Interviewer: The starting design is an antibody Fv against a DUF4222 domain-containing protein from the Klebsiella/Raoultella group.

The target sequence is: MFKLIQRGQVYADSHGWPVLIHSSDDKTVRYWRQGRINTASMDRFQNDFEPLSREEAHQIRAELEQSEHIKKLRAQRAA

The starting Fv is: VH: QITLKESGPTLVKPTQTLTLTCTFSGFSLNDAFISISWIRQPPGKALEWLASIQGYGLKKYNPSLKSRLTVTKDTSKNQVVLTMTNMDPVDTATYYCARYDDTDPGYWGQGTLVTVSS VL: DIQMTQSPSSLSTSVGDRVTITCRASQDVPKLDAWYQQKPGKAPKLLIYDTSKLHSGVASRFSGSGSGTDFTFTISSLQPEDVATYFCQQIYRMRWTFGQGTKLEIK

Predicted starting complex, target first:
Amino acid sequence: MFKLIQRGQVYADSHGWPVLIHSSDDKTVRYWRQGRINTASMDRFQNDFEPLSREEAHQIRAELEQSEHIKKLRAQRAA
Amino acid sequence: QITLKESGPTLVKPTQTLTLTCTFSGFSLNDAFISISWIRQPPGKALEWLASIQGYGLKKYNPSLKSRLTVTKDTSKNQVVLTMTNMDPVDTATYYCARYDDTDPGYWGQGTLVTVSS
Amino acid sequence: DIQMTQSPSSLSTSVGDRVTITCRASQDVPKLDAWYQQKPGKAPKLLIYDTSKLHSGVASRFSGSGSGTDFTFTISSLQPEDVATYFCQQIYRMRWTFGQGTKLEIK
């Protein structure tokens, strides 16, 4: 049974850094990392990314969302 | 200046629990994109990764040793603690803590030799 | 998990010679995370990261290259102070994997 990839979920990338899911469709997953939206193919995402547990995600979600928001604002200003 | 230092006992008897502390300075584990890892090296042998902990508290363990390992952090003290249960003479090694940051990698403590013998 | 197979396990050569050490990953990776130098009784020293990036303060005779599963570490002209053991390293899902090491000696 496949897990649904939903907005607001937290995954770990291939190095273990937390990323925040923005959106997904049947072919791609979009996620926030270091203030930018990134896109991975569904195959790469399923192979390389790992969901955090509910406890882990709960503990870090608010800080991660705020951190990614601030980094997004800084990236837009610098560009 | 970033520094890390391992501390704990240097001699442990078989079956005892080893507790090691990594004390670091020059950074904080409050940063989400920094991690501390524990690595050991038996004399004359390859490096073996034991455990990692991130600033947000995400933890990973070497699967072959997972039942024996616990890693925790105390961000206010700038410390990460490794506990390894049921020590055996084959666990004799130098134990290192290391900081990982994908933009500024490569900081290791100098290591501490732990000898396990009766 | 990603396994790293390093070769050779030991190498003996002369000052001034070119040294080549390889690591093979058990699956494709976008980059090799590190090459380390380790001298007896010392912690590993980072030389190369992200496949080919020279770490600050590291001599330019050291270099790295590769892609996919095959990565190469090179010393262009061996110096006496380069006697050490060299390791590759990969991080995958927070897990660290090291090559077995190459002990480098001078004839």
């Amino acid at each position: 049974m496949f897990k649904l990839i939903q907005r607001g979920q937290v995954y770990a990338d291939s190095h273990g850094w937390p990323v925040l899911i923005h959106s997904s469709d049947d072919k791609t997953v979009r996620y926030w990392r270091q203030g930018r939206i990134n896109t991975a193919s569904m195959d790469r995402f399923q192979n390389d990314f790992e969901p955090l547990s509910r406890e882990e995600a709960h503990q870090i979600r608010a800080e991660l969302e705020q951190s990614e928001h601030i980094k997004k604002l800084r990236a837009q200003r610098a560009a | 200046q970033i520094t890390l230092k391992e501390s704990g006992p240097t001699l442990v008897k078989p079956t005892q629990t080893l507790t090691l502390t990594c004390t670091f300075s020059g950074f904080s584990l409050n940063d989400a994109f920094i991690s501390i890892s524990w690595i050991r090296q038996p004399p004359g042998k390859a490096l073996e990764w034991l455990a990692s902990i991130q600033g947000y508290g995400l933890k990973k363990y070497n699967p072959s040793l997972k039942s024996r390992l616990t890693v925790t952090k105390d961000t206010s003290k700038n410390q990460v603690v490794l506990t390894m249960t049921n020590m055996d003479p084959v666990d004799t090694a130098t134990y290192y803590c290391a900081r990982y940051d994908d933009t500024d990698p490569g900081y290791w403590g100098q290591g501490t030799l732990v000898t396990v013998s009766s | 998990d990603i396994q790293m197979t390093q070769s050779p396990s030991s190498l003996s050569t002369s000052v001034g010679d070119r040294v080549t050490i390889t690591c093979r990953a058990s699956q494709d990776v976008p980059k090799l995370d590190a090459w380390y130098q380790q001298k007896p009784g010392k912690a590993p020293k980072l030389l190369i990261y992200d496949t080919s990036k020279l770490h600050s303060g590291v001599a330019s005779r050291f270099s790295g290259s590769g892609s996919g599963t095959d990565f190469t570490f090179t010393i262009s002209s061996l110096q006496p102070e380069d006697v050490a053991t060299y390791f590759c390293q990969q991080i995958y899902r927070m897990r660290w994997t090291f090559g077995q090491g190459t002990k480098l000696e001078i004839k």

How does it sit?

Designer: Every structure here is modelled, and every effect on binding comes from computation, not experiment. Binder residues carry HC or LC for heavy or light chain, and unlabelled residues are the target's. Numbering is sequential along each chain, not by an antibody scheme.

The Fv surrounds the stretch from Ser14 to Trp17. HC Phe33, HC Ser35, HC Gln54 and HC Tyr100 gather around Trp17, while His15 touches HC Tyr100 and LC Ile91 and hydrogen-bonds to LC Asp33. LC Arg93 and LC Met94 pair their backbones with Ser14 and His15. To one side, HC Tyr56 rests on a target helix.

Interviewer: Is HC Tyr100→Pro with LC Asp33→Arg an upgrade?

Designer: No, a predicted downgrade from the start, which remains the reference, meaning the best design so far. Both original residues contact His15, and the mutant cannot be placed reliably. Losing an aromatic ring and replacing a short acid with a long base plausibly disrupts that site.

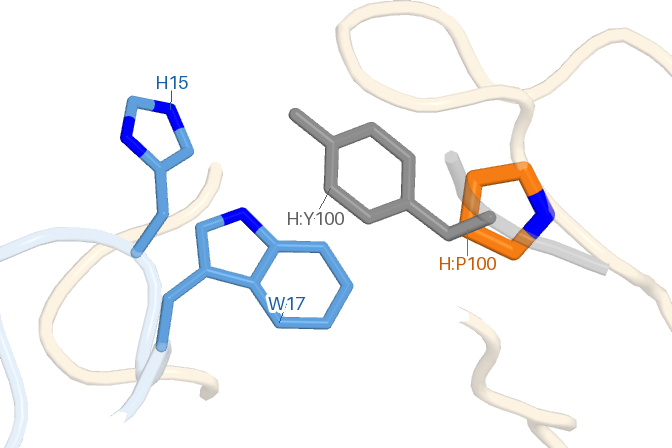
HC Tyr100→Pro near His15 and Trp17, with the mutant overlaid on the earlier pose, the old side chain gray, the new orange and target residues blue. These views use one predicted model apiece and draw its polar contacts as dashes; the text follows the consensus of the predictions, so the two can differ.

Interviewer: How does LC Ile91→Leu compare with the reference?

Designer: It probably matches it in predicted binding. Isoleucine lies against His15, and leucine is similarly sized and hydrophobic, but the mutant's pose is too uncertain to say whether that contact survives.

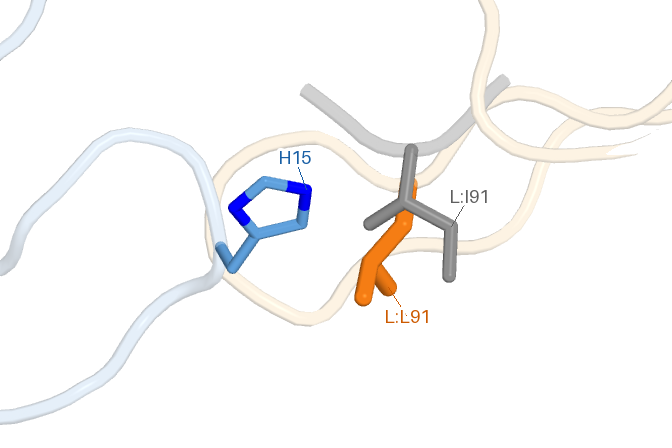
LC Ile91→Leu beside His15.

Interviewer: Where does HC Leu58→Arg with LC Pro30→Tyr stand?

Designer: Ahead in the predictions, so it becomes the reference. HC Leu58 simply touches Leu52 and Glu56. Arginine keeps the Leu52 contact, forms salt bridges with Glu50 and Glu56, and hydrogen-bonds to the Pro51 backbone, a sensible match for an acidic patch. LC Tyr30 reaches Arg44, where proline has no consistent partner. The pose also shifts, and neither substitution can take sole credit.

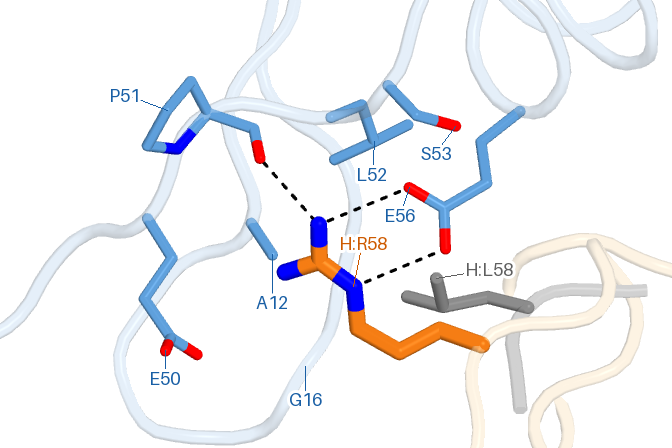
HC Leu58→Arg among Glu50, Pro51, Leu52 and Glu56.

Interviewer: Is complex formation favoured or disfavoured by HC Phe33→Leu with HC Asp102→Phe?

Designer: Neither; computed binding is about the same. HC Phe33 touches Trp17, Pro18, Gln34 and Leu64, whereas leucine keeps only Pro18. HC Phe102 still meets Trp17 but gives up the aspartate's hydrogen bonds and Arg33 salt bridge. The contacts do not explain why these losses cost so little.

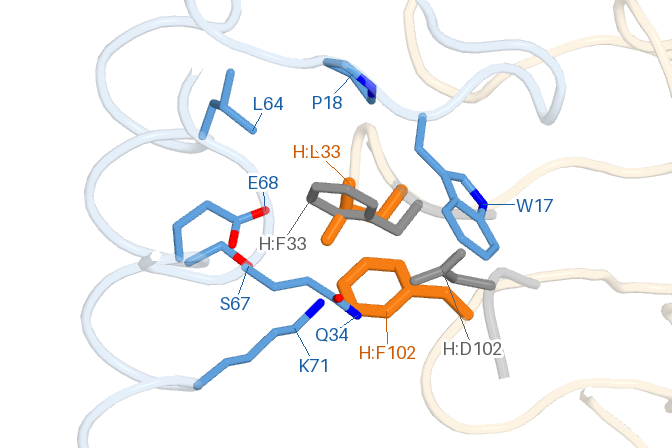
HC Phe33→Leu and HC Asp102→Phe with Trp17, Pro18, Gln34 and Leu64.

Interviewer: Is HC Tyr100→Phe with LC Ile91→Val an upgrade?

Designer: No, more of a sidegrade in the model. Valine preserves the isoleucine's contact with His15. Phenylalanine only grazes Trp17, where tyrosine lies against both His15 and Trp17, so that fuller contact seems dispensable here.

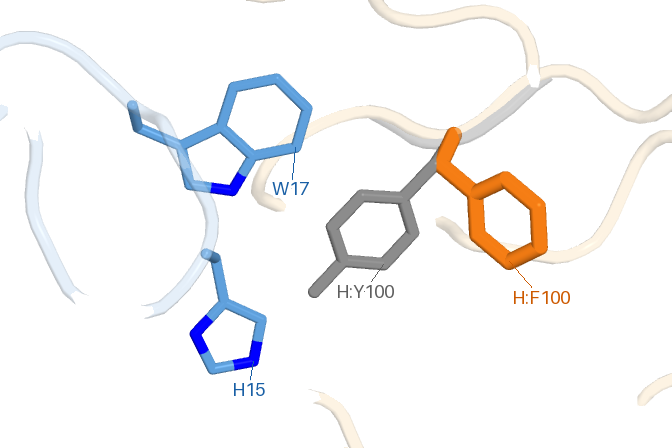
HC Tyr100→Phe beside His15 and Trp17.

Interviewer: Evaluate LC Asp33→Ser against the reference.

Designer: It is predicted to underperform. Aspartate hydrogen-bonds to His15, while the shorter serine makes no lasting target contact. Other contacts rearrange, with LC Tyr30 gaining Asp48, but the likely cost is losing a carboxylate suited to accepting a hydrogen bond from the histidine ring.

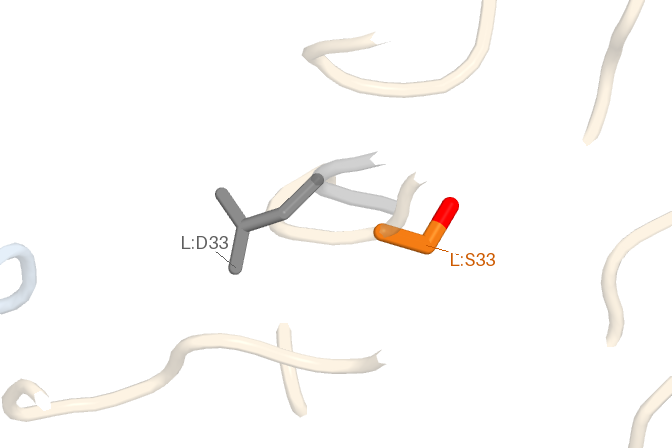
LC Asp33→Ser, with the old binder overlaid on the new pose.

Interviewer: Where does HC Phe33→Trp stand on binding?

Designer: Level with the reference, by prediction. The larger ring keeps Trp17, Pro18 and Gln34 and exchanges Leu64 for Arg33. Nearby, HC Ala32 and HC Ser35 lose contacts, so gains and losses may cancel.

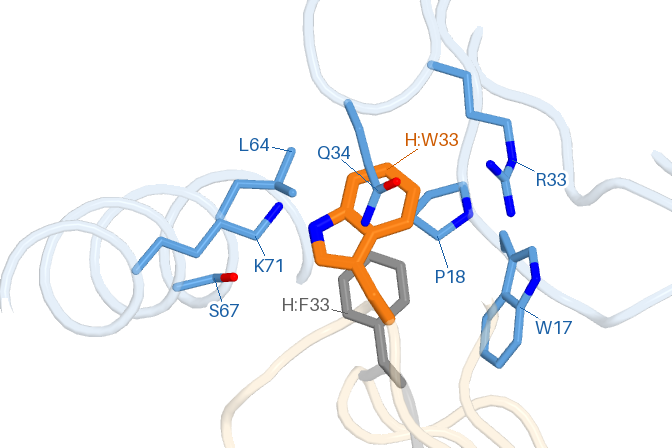
HC Phe33→Trp among Trp17, Pro18, Arg33 and Gln34.

Interviewer: Does HC Ser35→Arg favour or disfavour the complex?

Designer: It disfavours it in the model. The small serine fits against Trp17. Arginine trades that for a hydrogen bond to the His15 backbone, while HC Gln54 loses its own bond there and HC Phe33 loses Gln34. The extra bulk probably unsettles its neighbours.

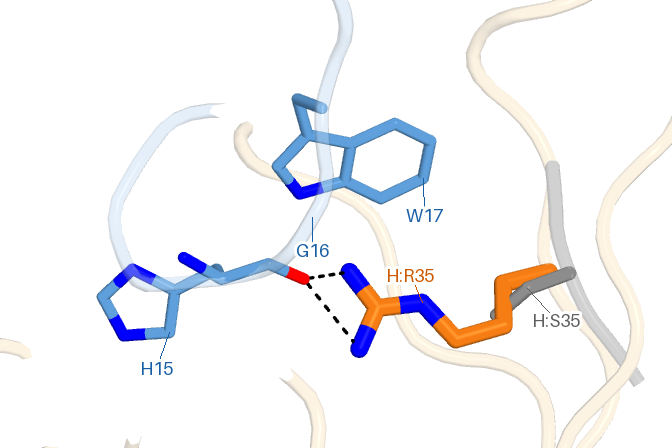
HC Ser35→Arg near His15, Gly16 and Trp17.

Interviewer: Is HC Tyr56→Ile an upgrade?

Designer: Yes, a predicted upgrade, and the new reference. Tyrosine spans Pro18, Leu52, Glu56 and Ile60 and hydrogen-bonds to the Gly16 backbone. Isoleucine settles against Pro18 and the helix at Ile60, Glu63 and Leu64. HC Arg58 takes over the Gly16 bond, and LC Met94 regains its backbone bond with His15. A compact hydrophobic residue seems to suit this helix face and may let the other loops seat better.

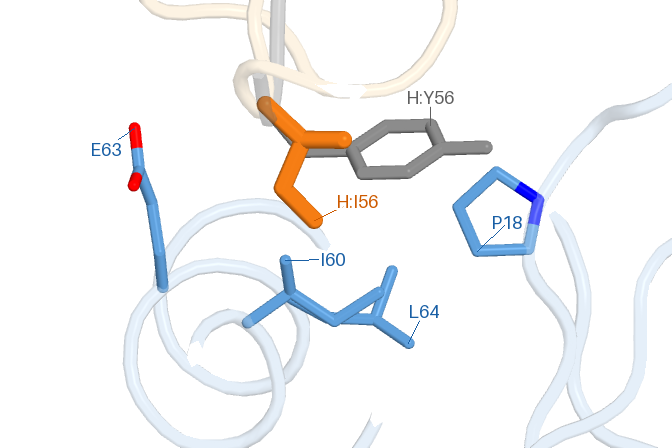
HC Tyr56→Ile with Pro18, Ile60, Glu63 and Leu64, the old binder overlaid on the new pose.

Interviewer: How does HC Gly55→Lys compare with that reference?

Designer: It is expected to underperform. Glycine only brushes Glu63, and lysine forms a salt bridge with it. However, despite some gains elsewhere, HC Ser35 and HC Gln54 both come off Trp17. The new charge pair apparently fails to repay the disturbed central packing.

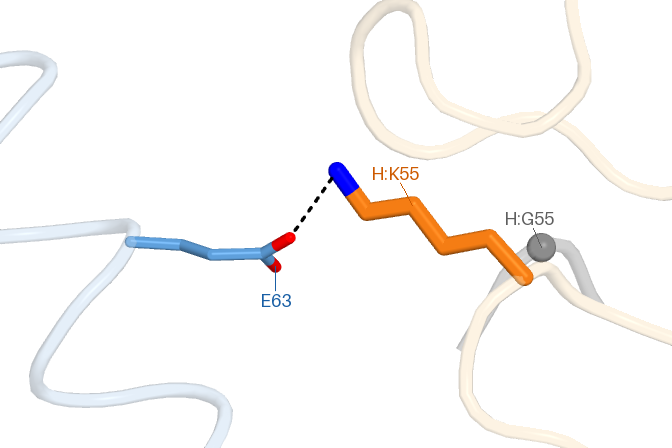
HC Gly55→Lys beside Glu63, with the old binder overlaid on the new pose.

Interviewer: Where would you place HC Ala32→Met with LC Arg93→Trp?

Designer: Far behind the reference in predicted binding. Methionine firms up alanine's faint contact with Leu64. Tryptophan keeps the backbone bond to Ser14 and still touches Glu50, but loses arginine's salt bridge there and its hydrogen bonds to the Asn47 and Asp48 backbones. LC Met94 also loses its His15 bond. That broken polar network is the likelier cause, though the substitutions are not separated.

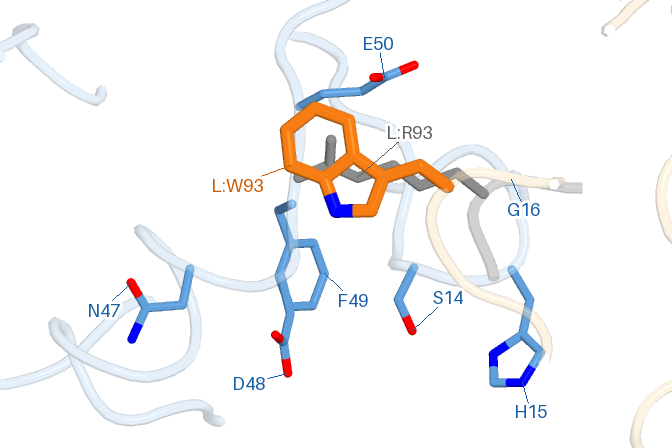
LC Arg93→Trp among Ser14, Asn47, Asp48 and Glu50.

Interviewer: Is the complex favoured or disfavoured by HC Ile34→Val with LC Tyr30→Ile?

Designer: Neither; predicted formation is essentially unaffected. Either residue at HC 34 only skims Trp17, and LC Ile30 leans on Arg44 as tyrosine does. That contact apparently needs no aromatic ring.

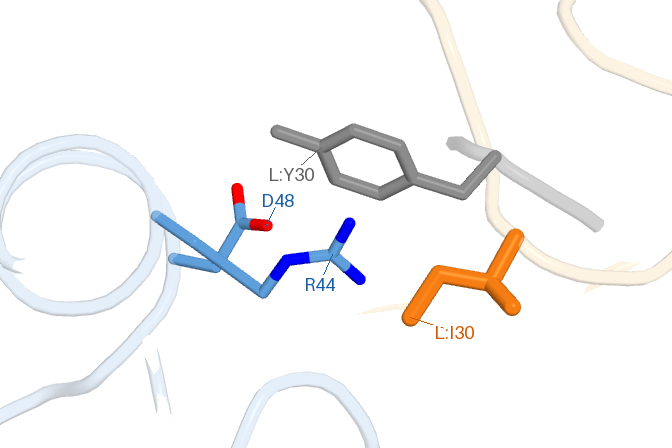
LC Tyr30→Ile near Arg44 and Asp48.

Interviewer: Is HC Asp31→Tyr with HC Asp102→Glu an upgrade?

Designer: No, a computed downgrade. HC Asp31 forms a salt bridge with Lys71, while tyrosine finds no stable partner. HC Glu102 retains the Arg33 bridge and adds Trp17 and Gln34, but HC Ser35 and HC Gln54 lose Trp17. The missing charge pair, crowding by the longer acid, or both could be responsible.

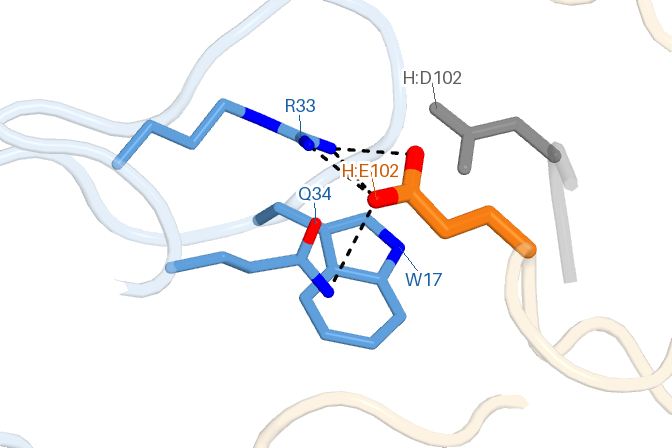
HC Asp102→Glu with Trp17, Arg33 and Gln34.

Interviewer: Evaluate HC Arg58→Glu with LC Asp33→Leu.

Designer: It is predicted to underperform the reference by a wide margin. With no trustworthy pose, I can only reason from the old contacts. Glutamate puts a negative charge where arginine pairs with Glu56, and leucine's side chain cannot reproduce aspartate's hydrogen bond to His15.

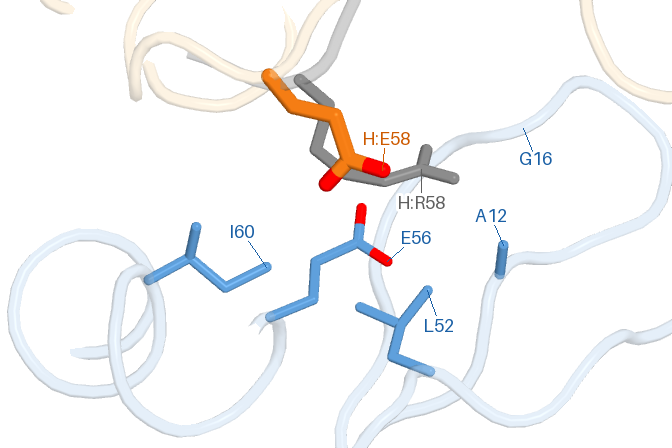
HC Arg58→Glu near Gly16, Leu52, Glu56 and Ile60, with the mutant overlaid on the earlier pose.

Interviewer: Where does HC Phe33→Trp with HC Thr103→Glu stand?

Designer: Ahead, as modelled, and both substitutions carry forward. Tryptophan keeps most of phenylalanine's partners, exchanging Leu64 for Ser67. Glutamate forms a salt bridge with Arg36, where threonine has no persistent contact. Since tryptophan alone is neutral in an earlier reference, the bridge is the likelier contributor, though the backgrounds differ.

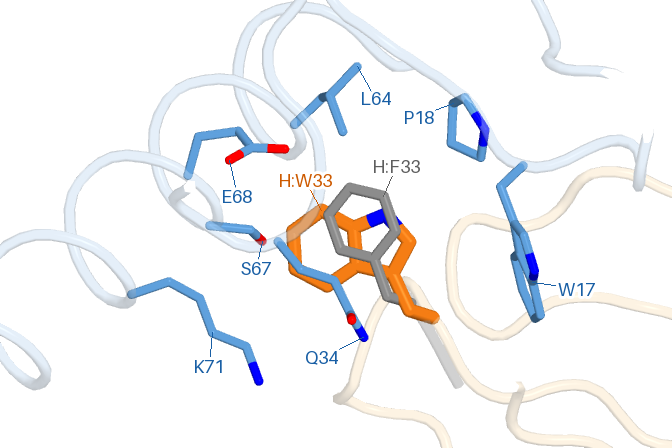
HC Phe33→Trp among Trp17, Gln34, Ser67, Glu68 and Lys71.

Interviewer: Does HC Trp33→Asp with HC Gln54→Met favour or disfavour binding?

Designer: Neither, by prediction, so the reference stays. Aspartate trades most of tryptophan's broad packing for salt bridges with Arg33 and Lys71, but sits near the like-charged Glu68. Methionine still touches Trp17 and replaces glutamine's hydrogen bond to Gly16 with simple contact. These exchanges may balance out.

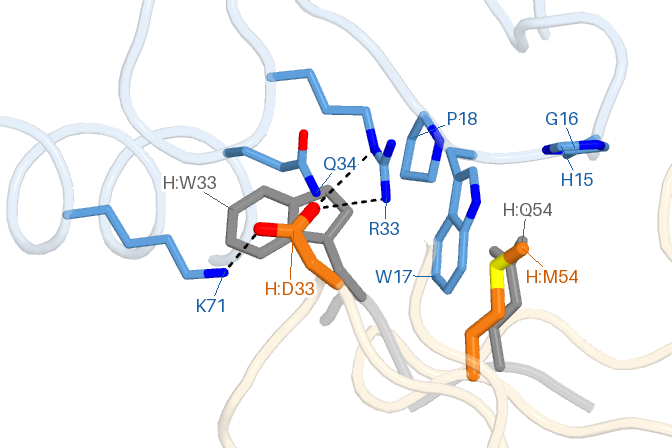
HC Trp33→Asp and HC Gln54→Met with Gly16, Trp17, Arg33, Gln34 and Lys71.

Interviewer: Is LC Asp33→Ser with LC Arg93→Ile an upgrade?

Designer: No, a large predicted downgrade, with no dependable pose. It removes both the carboxylate that holds His15 and the arginine that links Asn47, Asp48 and Glu50. Serine alone is harmful in an earlier reference, and losing the arginine probably compounds that.

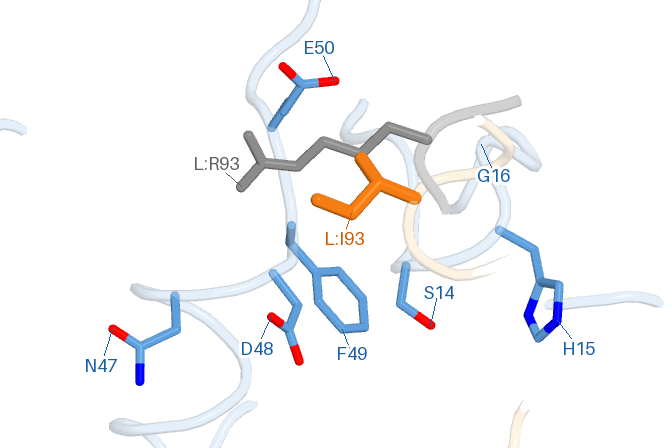
LC Arg93→Ile near Ser14, Asn47, Asp48 and Glu50, with the mutant overlaid on the earlier pose.

Interviewer: Which design is best overall?

Designer: The one carrying HC Phe33→Trp, HC Tyr56→Ile, HC Leu58→Arg, HC Thr103→Glu and LC Pro30→Tyr. Its predicted binding is far better than the start's, with moderate confidence in the modelled interface.

Its sequence is: VH: QITLKESGPTLVKPTQTLTLTCTFSGFSLNDAWISISWIRQPPGKALEWLASIQGIGRKKYNPSLKSRLTVTKDTSKNQVVLTMTNMDPVDTATYYCARYDDEDPGYWGQGTLVTVSS VL: DIQMTQSPSSLSTSVGDRVTITCRASQDVYKLDAWYQQKPGKAPKLLIYDTSKLHSGVASRFSGSGSGTDFTFTISSLQPEDVATYFCQQIYRMRWTFGQGTKLEIK

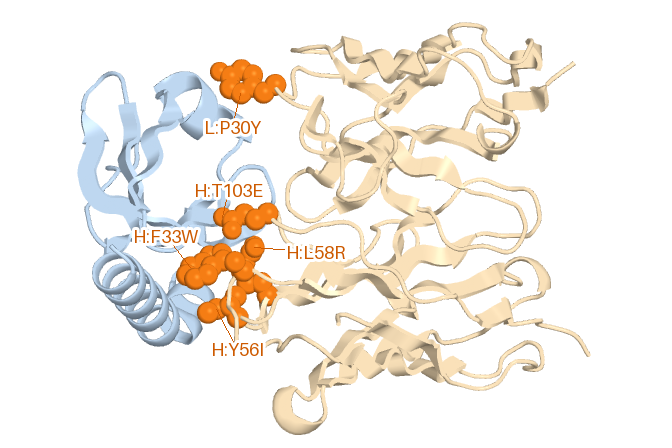
The whole final complex, with the target pale blue, the binder pale orange and side chains that differ from the start as orange spheres.

Interviewer: What does this target want from a binder?

Designer: The predictions favour an undisturbed grip on Ser14 through Trp17: aspartate at LC 33 for His15, a small residue at HC 35 against Trp17, and arginine at LC 93 reaching across to Asn47, Asp48 and Glu50. Around that centre, they favour a compact hydrophobic residue at HC 56 on the helix. Paired substitutions also support complementary charges, with arginine at HC 58 facing Glu56 and glutamate at HC 103 facing Arg36. HC 33, LC 30 and LC 91 appear more tolerant.

They argue against bulky bases at HC 35 or HC 55, stripping the polar groups from LC 33 or LC 93, and, less directly, proline at HC 100 or an acid at HC 58. An added salt bridge seems worthwhile when the packing around Trp17 survives it.